# Mutating a nanobody against a bacterial ribonuclease P protein

Target, the protein component of bacterial ribonuclease P: HSRCFVVITRPGTGLIGFGTSKGIGTHVKRNRQRRRAQAALRQCSAPTNIDLIVMVKQNAINADLPTMVKELSFLLR

Starting nanobody, numbered sequentially along the chain: QVQLVESGGGLVQAEGSLRLSCLVSGDIDDYYAMGWYRQAPGKQREFVARIIEGFPTRYADSVRGRFTISKDNSKKTLYLQMGSLQPEDTAVYYCRLLDYGDYWGQGTQVTVSS

Folding the sequences together gives this model.
């Protein structure tokens, strides 16, 4: 857990999925946060032998991209 | 609730082609991470292909160059175009969605005769 994300992992084959909190707002607003989370995740070194769900929390609205990268990198270590 | 329904399986001769479809239904507008898996009799289910919006597609080595994964968001449908089919491709093929949860279809049988 972190301020911006919940990350769920299990052994797998590298499928990466997303979810967004309804507290973020409309579909348009949630899609924006998902795209920001994807951009942040691409800067992380994610293992290819796991499946991963990134749940984006409402607090992600207030975070800049470097903060999101730090949080995801920490959760994936 | 989210449902995945595969179709397009069947019997085909070796070197033939099939296109599998997976229709996503239910109250979900975010279906960005999807994949195809297969399970032959007596074997473990194996990865075939994945498509994740914003990332390169990926294929198992055994199907690379022969299979193509794609999707049509307007139709809420995931596809697997299978070419140059061989008897070893015989399996039940499963669609998977990993957004908001881990969802699987019931599978569609593909049988490749020699």
């Amino acid at each position: 857990h972190s301020r911006c994300f919940v990350v769920i992992t299990r052994p797998g084959t590298g499928l990466i999925g997303f979810g967004t909190s309804k507290g973020i707002g409309t579909h348009v607003k949630r899609n924006r946060q998902r795209r920001r989370a994807q951009a942040a995740l691409r800067q992380c070194s994610a293992p290819t032998n796991i499946d991963l769900i990134v749940m984006v929390k409402q607090n992600a609205i207030n975070a800049d991209l470097p903060t999101m990268v730090k949080e995801l990198s920490f959760l994936l270590r | 609730q989210v449902q995945l329904v595969e179709s397009g399986g069947g019997l085909v001769q070796a070197e033939g082609s099939l296109r599998l479809s997976c229709l996503v239904s239910g109250d979900i507008d975010d279906y960005y991470a999807m994949g195809w898996y297969r399970q032959a009799p007596g074997k473990q289910r194996e990865f075939v292909a994945r498509i994740i919006e914003g990332f390169p597609t990926r294929y198992a080595d055994s199907v690379r160059g022969r299979f193509t994964i794609s999707k049509d968001n307007s139709k809420k449908t995931l596809y697997l175009q299978m070419g140059s089919l061989q008897p070893e491709d015989t399996a039940v093929y499963y669609c998977r969605l990993l957004d908001y949860g881990d969802y699987w279809g019931q599978g569609t049988q593909v049988t490749v005769s020699s």

Every structure and every effect on binding below is computed rather than measured.

## Trial 1: Tyr32Val + Arg50Lys + Leu98Pro

Q: Do these mutations make a better or a worse predicted binder?

A: A far worse one, so the starting design remains the reference, the best so far. There, binder Tyr32 hydrogen-bonds to target Asn31 and Arg34, Arg50 to the target's Gly14 backbone, and Leu98 rests on target Leu15, Gly17 and Ile53. The mutant cannot be placed confidently, leaving its contacts unknown.

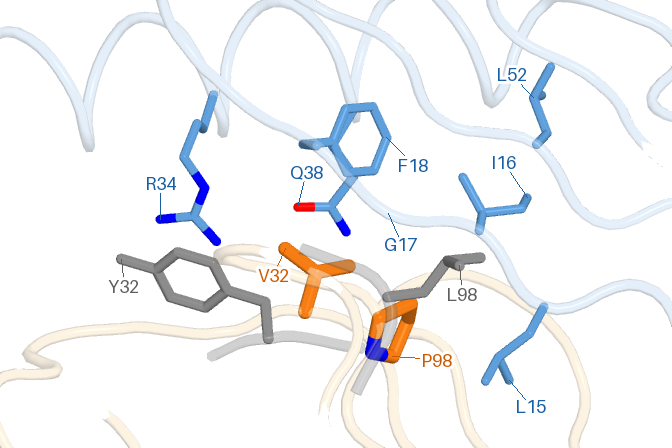
Leu98Pro and Tyr32Val near target Leu15 and Arg34, with old side chains gray, new ones orange and target residues blue. Here and below, any dashes link polar atoms that lie close in one sampled model; the text counts only contacts that most of the models share.

## Trial 2: Ala33Ser

Q: Does Ala33Ser improve predicted binding, or is it a liability?

A: It's a liability. Binder Ala33 lies against target Leu15, and the serine version has no reliable pose. A hydroxyl may suit that greasy neighbor less than a methyl does.

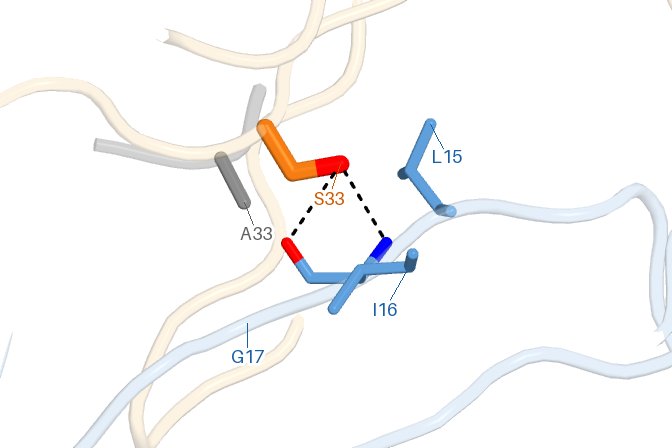
Ala33Ser beside target Leu15, Ile16 and Gly17.

## Trial 3: Arg50Tyr + Leu98Ile + Asp102Tyr

Q: Does this set reduce predicted affinity?

A: Yes, it seems to fall sharply. The binder gives up Asp102's salt bridge to target Arg10 and alters two side chains touching target Leu15. No dependable pose shows which matters most.

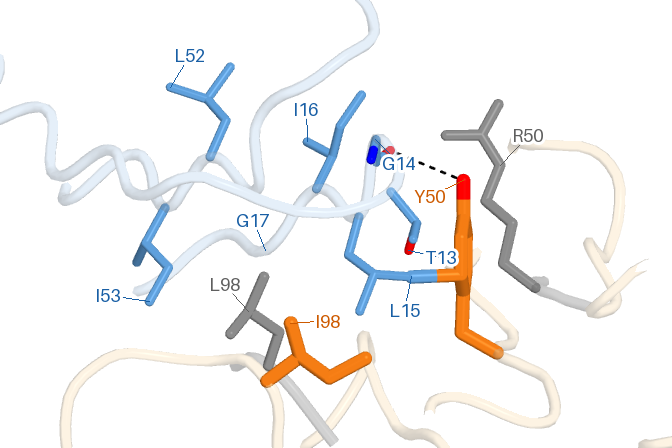
Leu98Ile and Arg50Tyr near target Gly14, Leu15 and Ile53.

## Trial 4: Tyr32Asp + Ile52Asn + Leu98Lys

Q: What is the computed verdict: tighter, looser or the same binding?

A: Much looser, with uncertain placement. In the reference, binder Ile52 and Leu98 both cover target Leu15. Polar or charged replacements plausibly fit that hydrophobic surface poorly, though Tyr32 is lost too.

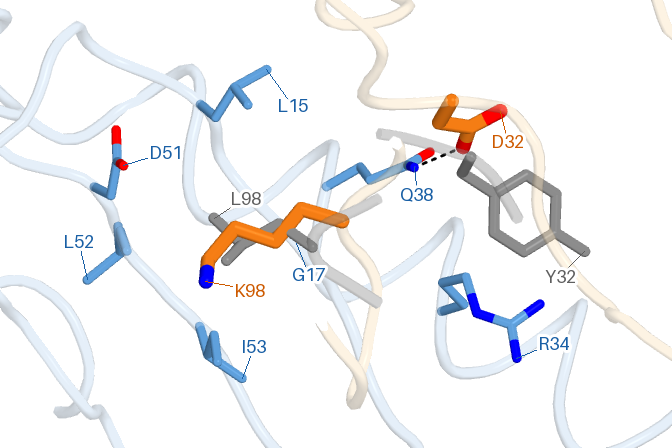
Leu98Lys and Tyr32Asp near target Leu15, Arg34 and Ile53.

## Trial 5: Tyr32Ile + Asp99Ser + Asp102Val

Q: Would you expect a better or a worse binder from these three?

A: A far worse one is predicted, with no trustworthy pose. All three original side chains make polar links: Tyr32 to target Asn31 and Arg34, Asp99 to the target's Phe18 backbone, and Asp102 to target Arg10. Isoleucine and valine side chains cannot form such links.

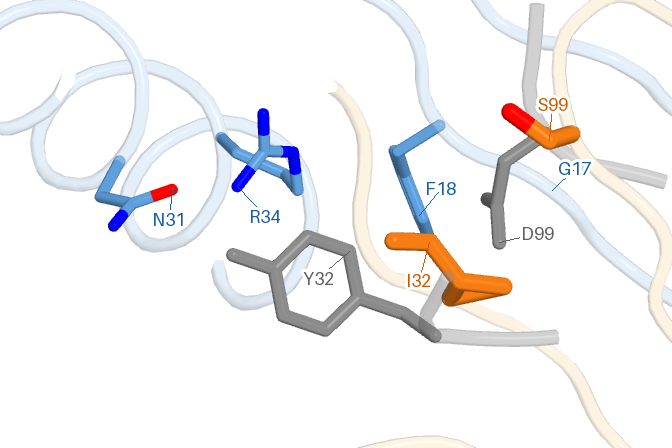
Tyr32Ile and Asp99Ser near target Phe18, Asn31 and Arg34.

## Trial 6: Asp30Gly + Tyr32Asn + Asp102Thr

Q: Does this combination help modelled binding, or is it a liability?

A: It's a liability, and the pose is unresolved. Binder Asp30 only grazes target Asn31, so losing the Tyr32 ring or the Asp102 charge seems a likelier cause.

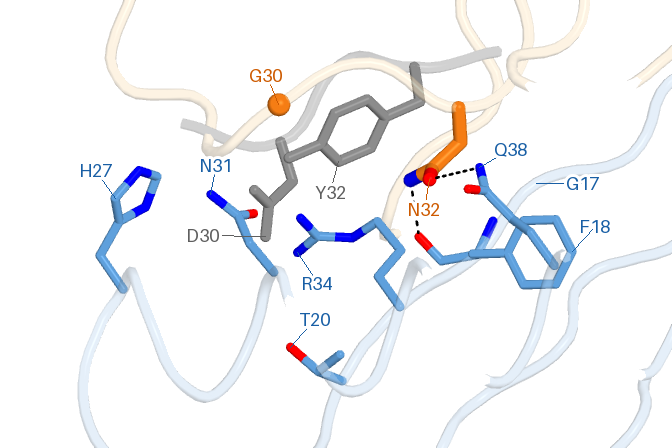
Tyr32Asn and Asp30Gly near target Asn31 and Arg34.

## Trial 7: Phe55Met

Q: Does Phe55Met reduce predicted affinity?

A: No, it seems about steady, and the reference stays. Binder Phe55 leans on target Gln38 and Arg42, whereas methionine only brushes target Ile16. Binder Tyr37 also loses its hydrogen bond to target Thr13. The ring apparently contributes little.

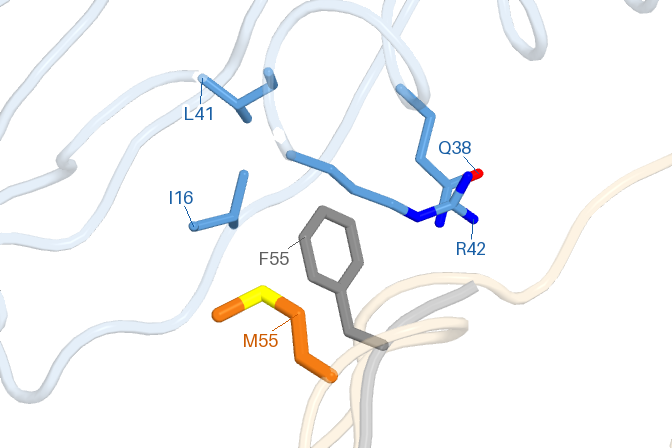
Phe55Met among target Ile16, Gln38, Leu41 and Arg42.

## Trial 8: Asp30Arg + Arg58Gly + Asp102Tyr

Q: Is modelled binding tighter, looser or the same with this trio?

A: Much looser, without a credible pose. Binder Asp30 and Arg58 hardly reach the target, but Asp102 pairs with target Arg10. Losing that pair may hurt, as may adding arginine near the target's basic helix.

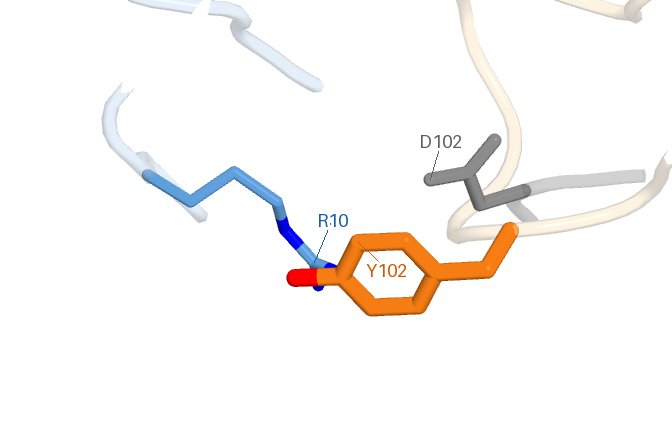
Asp102Tyr beside target Arg10, with the variant laid onto the reference pose.

## Trial 9: Glu53Asp + Phe55Arg + Tyr100Glu

Q: Do these mutations make a better or a worse predicted binder?

A: A better one, which becomes the reference. Binder Arg55 replaces the ring's contacts with a hydrogen bond to the target's Leu41 backbone and packing against target Ala46. Arginine's long reach and hydrogen-bond donors suit exposed backbone carbonyls.

Binder Asp53 loses Glu53's backbone hydrogen bond to target Gln38 and merely skims target Arg42. Glu100 gives up tyrosine's hydrogen bonds to target Phe18 and Thr20, and lies against target Gly19 and Met55. Elsewhere, binder Asp30 engages target Arg34 and Gln38, while Tyr32 leaves target Asn31 and Arg34 for Ile16. No single mutation can claim the gain.

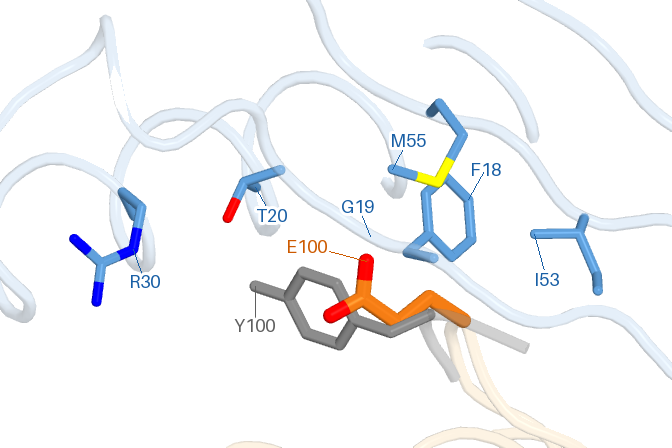
Tyr100Glu near target Phe18, Gly19, Thr20 and Met55.

## Trial 10: Ala33Ser

Q: On this reference, does Ala33Ser improve predicted binding, or is it a liability?

A: It improves predicted binding and is carried forward. Binder Ala33 now sits against target Ile16, and serine keeps that contact while adding a hydrogen bond to the same residue's backbone. In trial 2, where this mutation hurts, alanine faces target Leu15 instead. The hydroxyl probably pays off only with a partner in reach.

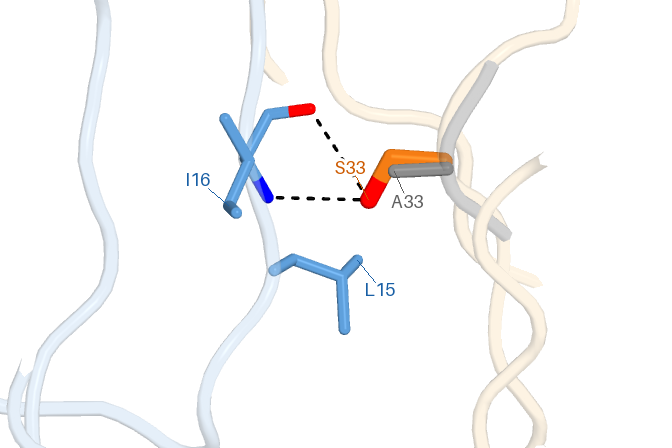
Ala33Ser beside target Leu15 and Ile16.

## Trial 11: Leu98Ser

Q: Does Leu98Ser reduce computed affinity?

A: Yes, it seems to drop steeply. Binder Leu98, in CDR3, covers target Leu15, Ile16, Gly17 and Ile53, while serine makes only glancing contacts. Binder Arg50 also slips off target Leu15, and new links, including a salt bridge from Asp29 to target Arg35, do not compensate. This lone mutation suggests that the patch needs hydrophobic filling.

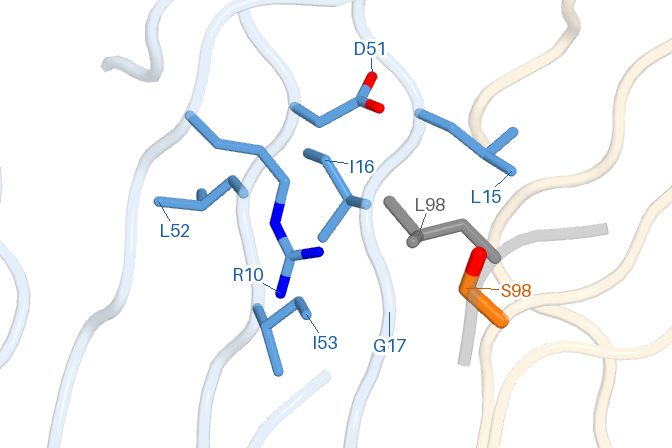
Leu98Ser near target Leu15, Ile16, Gly17 and Ile53.

## Trial 12: Met34Leu + Leu98Phe + Glu100Tyr

Q: What is the predicted verdict: tighter, looser or the same?

A: Much looser, with no settled pose. Phenylalanine is hydrophobic but may be the wrong shape for Leu98's site. Binder Met34 scarcely meets target Leu15, and Glu100Tyr reverses part of trial 9, so the cause remains open.

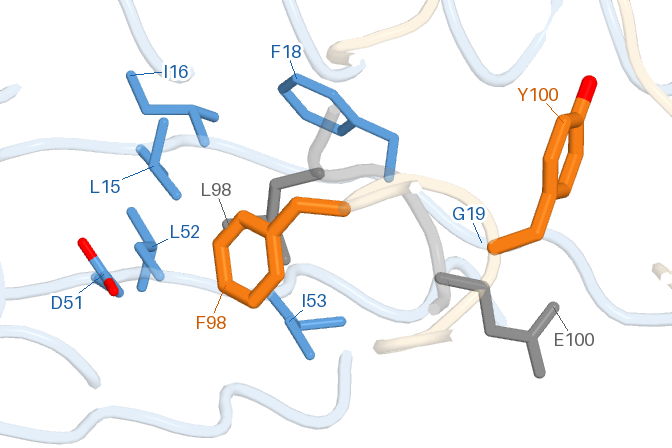
Leu98Phe and Glu100Tyr near target Leu15, Gly19 and Ile53.

## Trial 13: Asp30Tyr + Ser33Trp + Arg96Gly

Q: Is the binder expected to be better or worse with this set?

A: Far worse, and it cannot be positioned reliably. It loses salt bridges from Asp30 to target Arg35 and from Arg96 to target Asp51. Tryptophan may also crowd the spot where serine meets target Ile16.

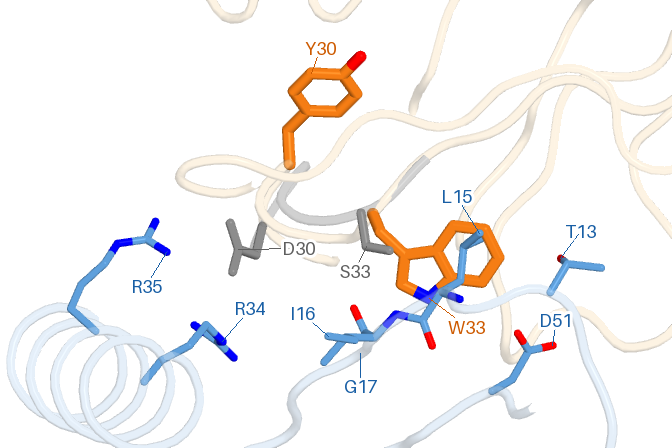
Ser33Trp and Asp30Tyr near target Ile16 and Arg35, overlaid on the reference pose.

## Trial 14: Asp29Glu + Tyr32Gly + Ser33Lys

Q: Do these changes improve modelled binding, or are they a liability?

A: They're a severe liability, leaving the pose uncertain. Glycine removes the binder ring now lying on target Ile16, Phe18 and Gln38, and lysine is probably too long for Ser33's place. Glutamate retains the charge with which Asp29 pairs to target Arg34.

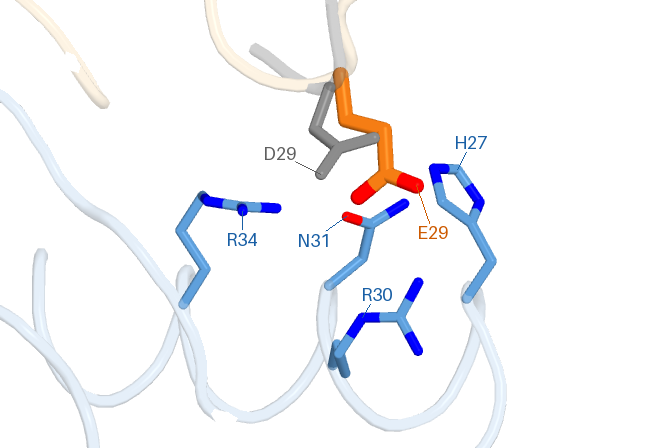
Asp29Glu near target His27 and Arg34, overlaid on the reference pose.

## Trial 15: Asp29Asn + Asp53His + Leu98Asn

Q: Does this combination reduce predicted affinity?

A: Yes, it seems to decrease greatly, and no clear pose emerges. A polar replacement for binder Leu98 echoes trial 11 and could suffice. Asp29 also loses its charge beside target Arg34, while Asp53 has little contact to lose.

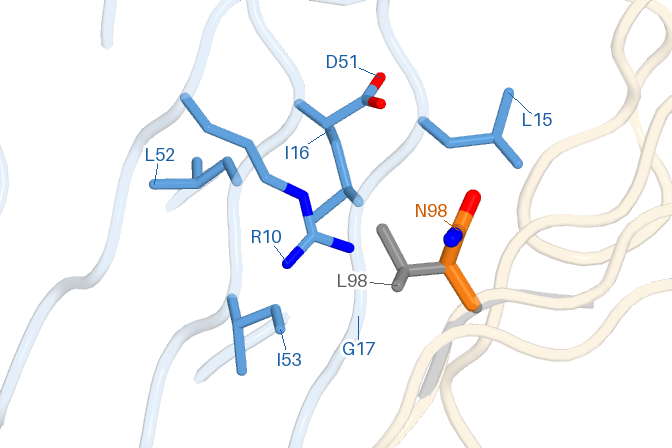
Leu98Asn near target Leu15 and Ile53, overlaid on the reference pose.

## Trial 16: Tyr32Val + Ser33Ala + Glu100Tyr

Q: Is computed binding tighter, looser or the same here?

A: Much looser, with doubtful placement. Alanine removes the binder hydroxyl that helps in trial 10, valine probably cannot span Tyr32's contacts, and position 100 reverts as well. Their shares cannot be separated.

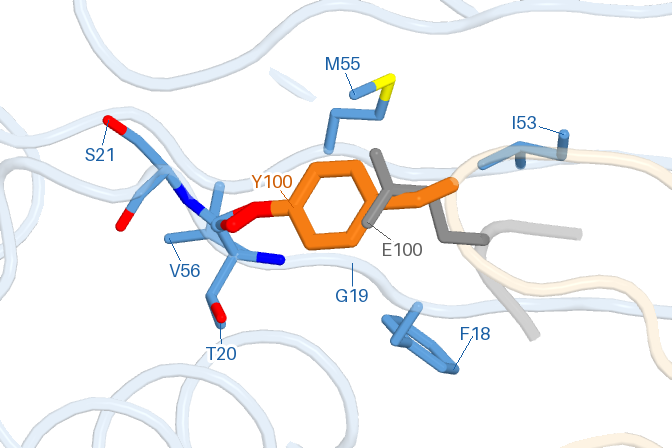
Glu100Tyr near target Phe18, Gly19 and Met55.

## Trial 17: Asp29His + Ile52Val + Gly101Asp

Q: Would you expect a better or a worse binder from these three?

A: A better one is predicted, and it becomes the reference. Binder His29 rests against target Asn31 and Arg34, giving up aspartate's hydrogen bond to target His27 and its salt bridge. Val52 touches target Ile16 more lightly than isoleucine does, and Asp101, like the glycine, has no consistent contact. Binder Asp30 also stops packing against target Arg34. These contacts do not explain the gain.

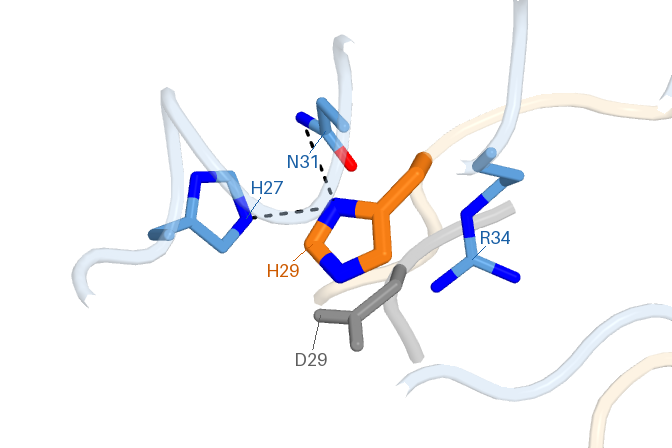
Asp29His near target His27, Asn31 and Arg34.

## Trial 18: His29Tyr + Arg58Tyr + Asp102Arg

Q: Does this trio improve predicted binding, or is it a liability?

A: It's a major liability. Binder Tyr29 adds contacts with target His27 and Arg30, but Tyr58 loses arginine's hold on target Thr48, and Glu100 leaves target Met55. Arg102 replaces the salt bridge to target Arg10 with a like-charge pairing, and that repulsion plausibly helps outweigh the added contacts.

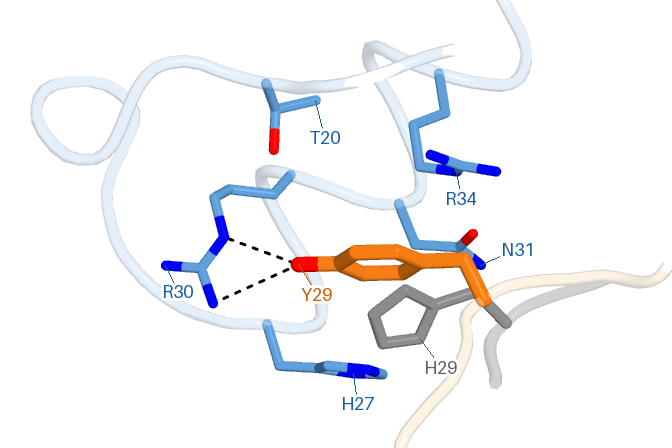
His29Tyr near target His27, Arg30, Asn31 and Arg34.

## Trial 19: Tyr32Met + Ser33Thr + Asp102Gly

Q: Do these mutations reduce modelled affinity?

A: Yes, it seems to fall a long way, with no convincing pose. The binder loses the Tyr32 ring and its acidic partner for target Arg10. Threonine keeps a hydroxyl, but its extra methyl may crowd target Ile16.

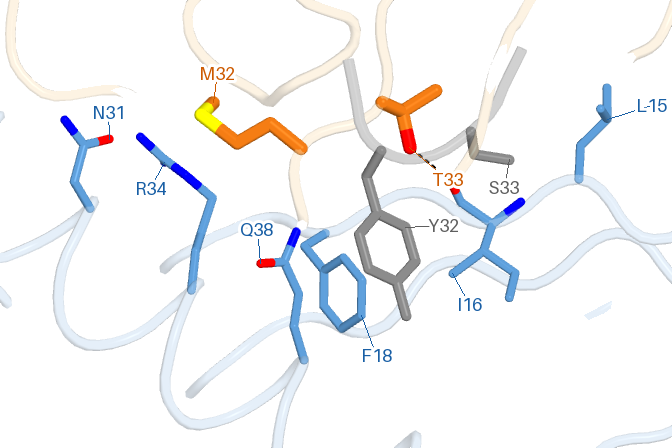
Tyr32Met and Ser33Thr near target Ile16, Phe18 and Gln38.

## Asp29His + Ala33Ser + Ile52Val + Glu53Asp + Phe55Arg + Tyr100Glu + Gly101Asp

The best design overall carries the mutations of trials 9, 10 and 17. It is predicted to bind far better than the start, with moderate confidence in its interface.

Final sequence: QVQLVESGGGLVQAEGSLRLSCLVSGDIHDYYSMGWYRQAPGKQREFVARIVDGRPTRYADSVRGRFTISKDNSKKTLYLQMGSLQPEDTAVYYCRLLDEDDYWGQGTQVTVSS

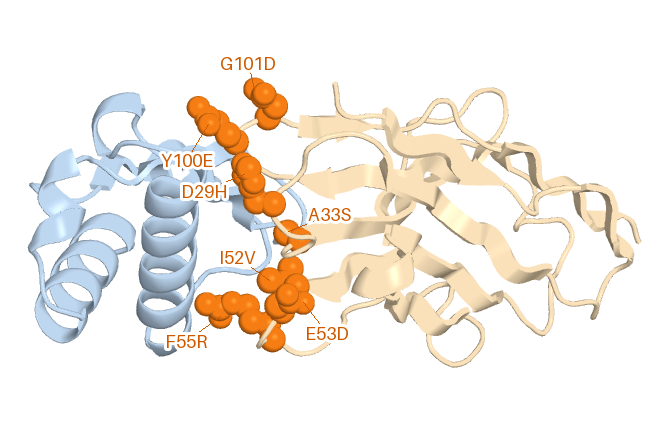
The final complex, target pale blue and binder pale orange, with side chains that differ from the start as orange spheres.

## What this target wants from a binder

The predictions favor hydrophobic cover over target Leu15 to Phe18 and Ile53. Binder Leu98 supplies much of it, with Tyr32's ring on target Ile16, Phe18 and Gln38. Every variant replacing either fares worse, although only Leu98Ser is tested alone.

They also favor hydrogen bonds to the target's backbone. In the final model, binder Ser33 reaches target Ile16, Arg50 reaches target Gly14, Arg55 reaches target Leu41 and Cys44, and Glu100's backbone pairs with target Phe18. Position 33 appears to need a small residue, with serine preferred only once its partner is within reach.

Complementary charges complete the modelled interface: binder Asp102 with target Arg10, Asp99 with target Arg34, and Arg96 with target Asp51. Binder positions 29, 52, 53, 55, 100 and 101 accept some change.

The predictions disfavor a polar residue at binder position 98 and, on the evidence of combined mutations only, reshaping that leucine, removing the ring at 32, adding bulk at 33, or losing the negative charge at 102.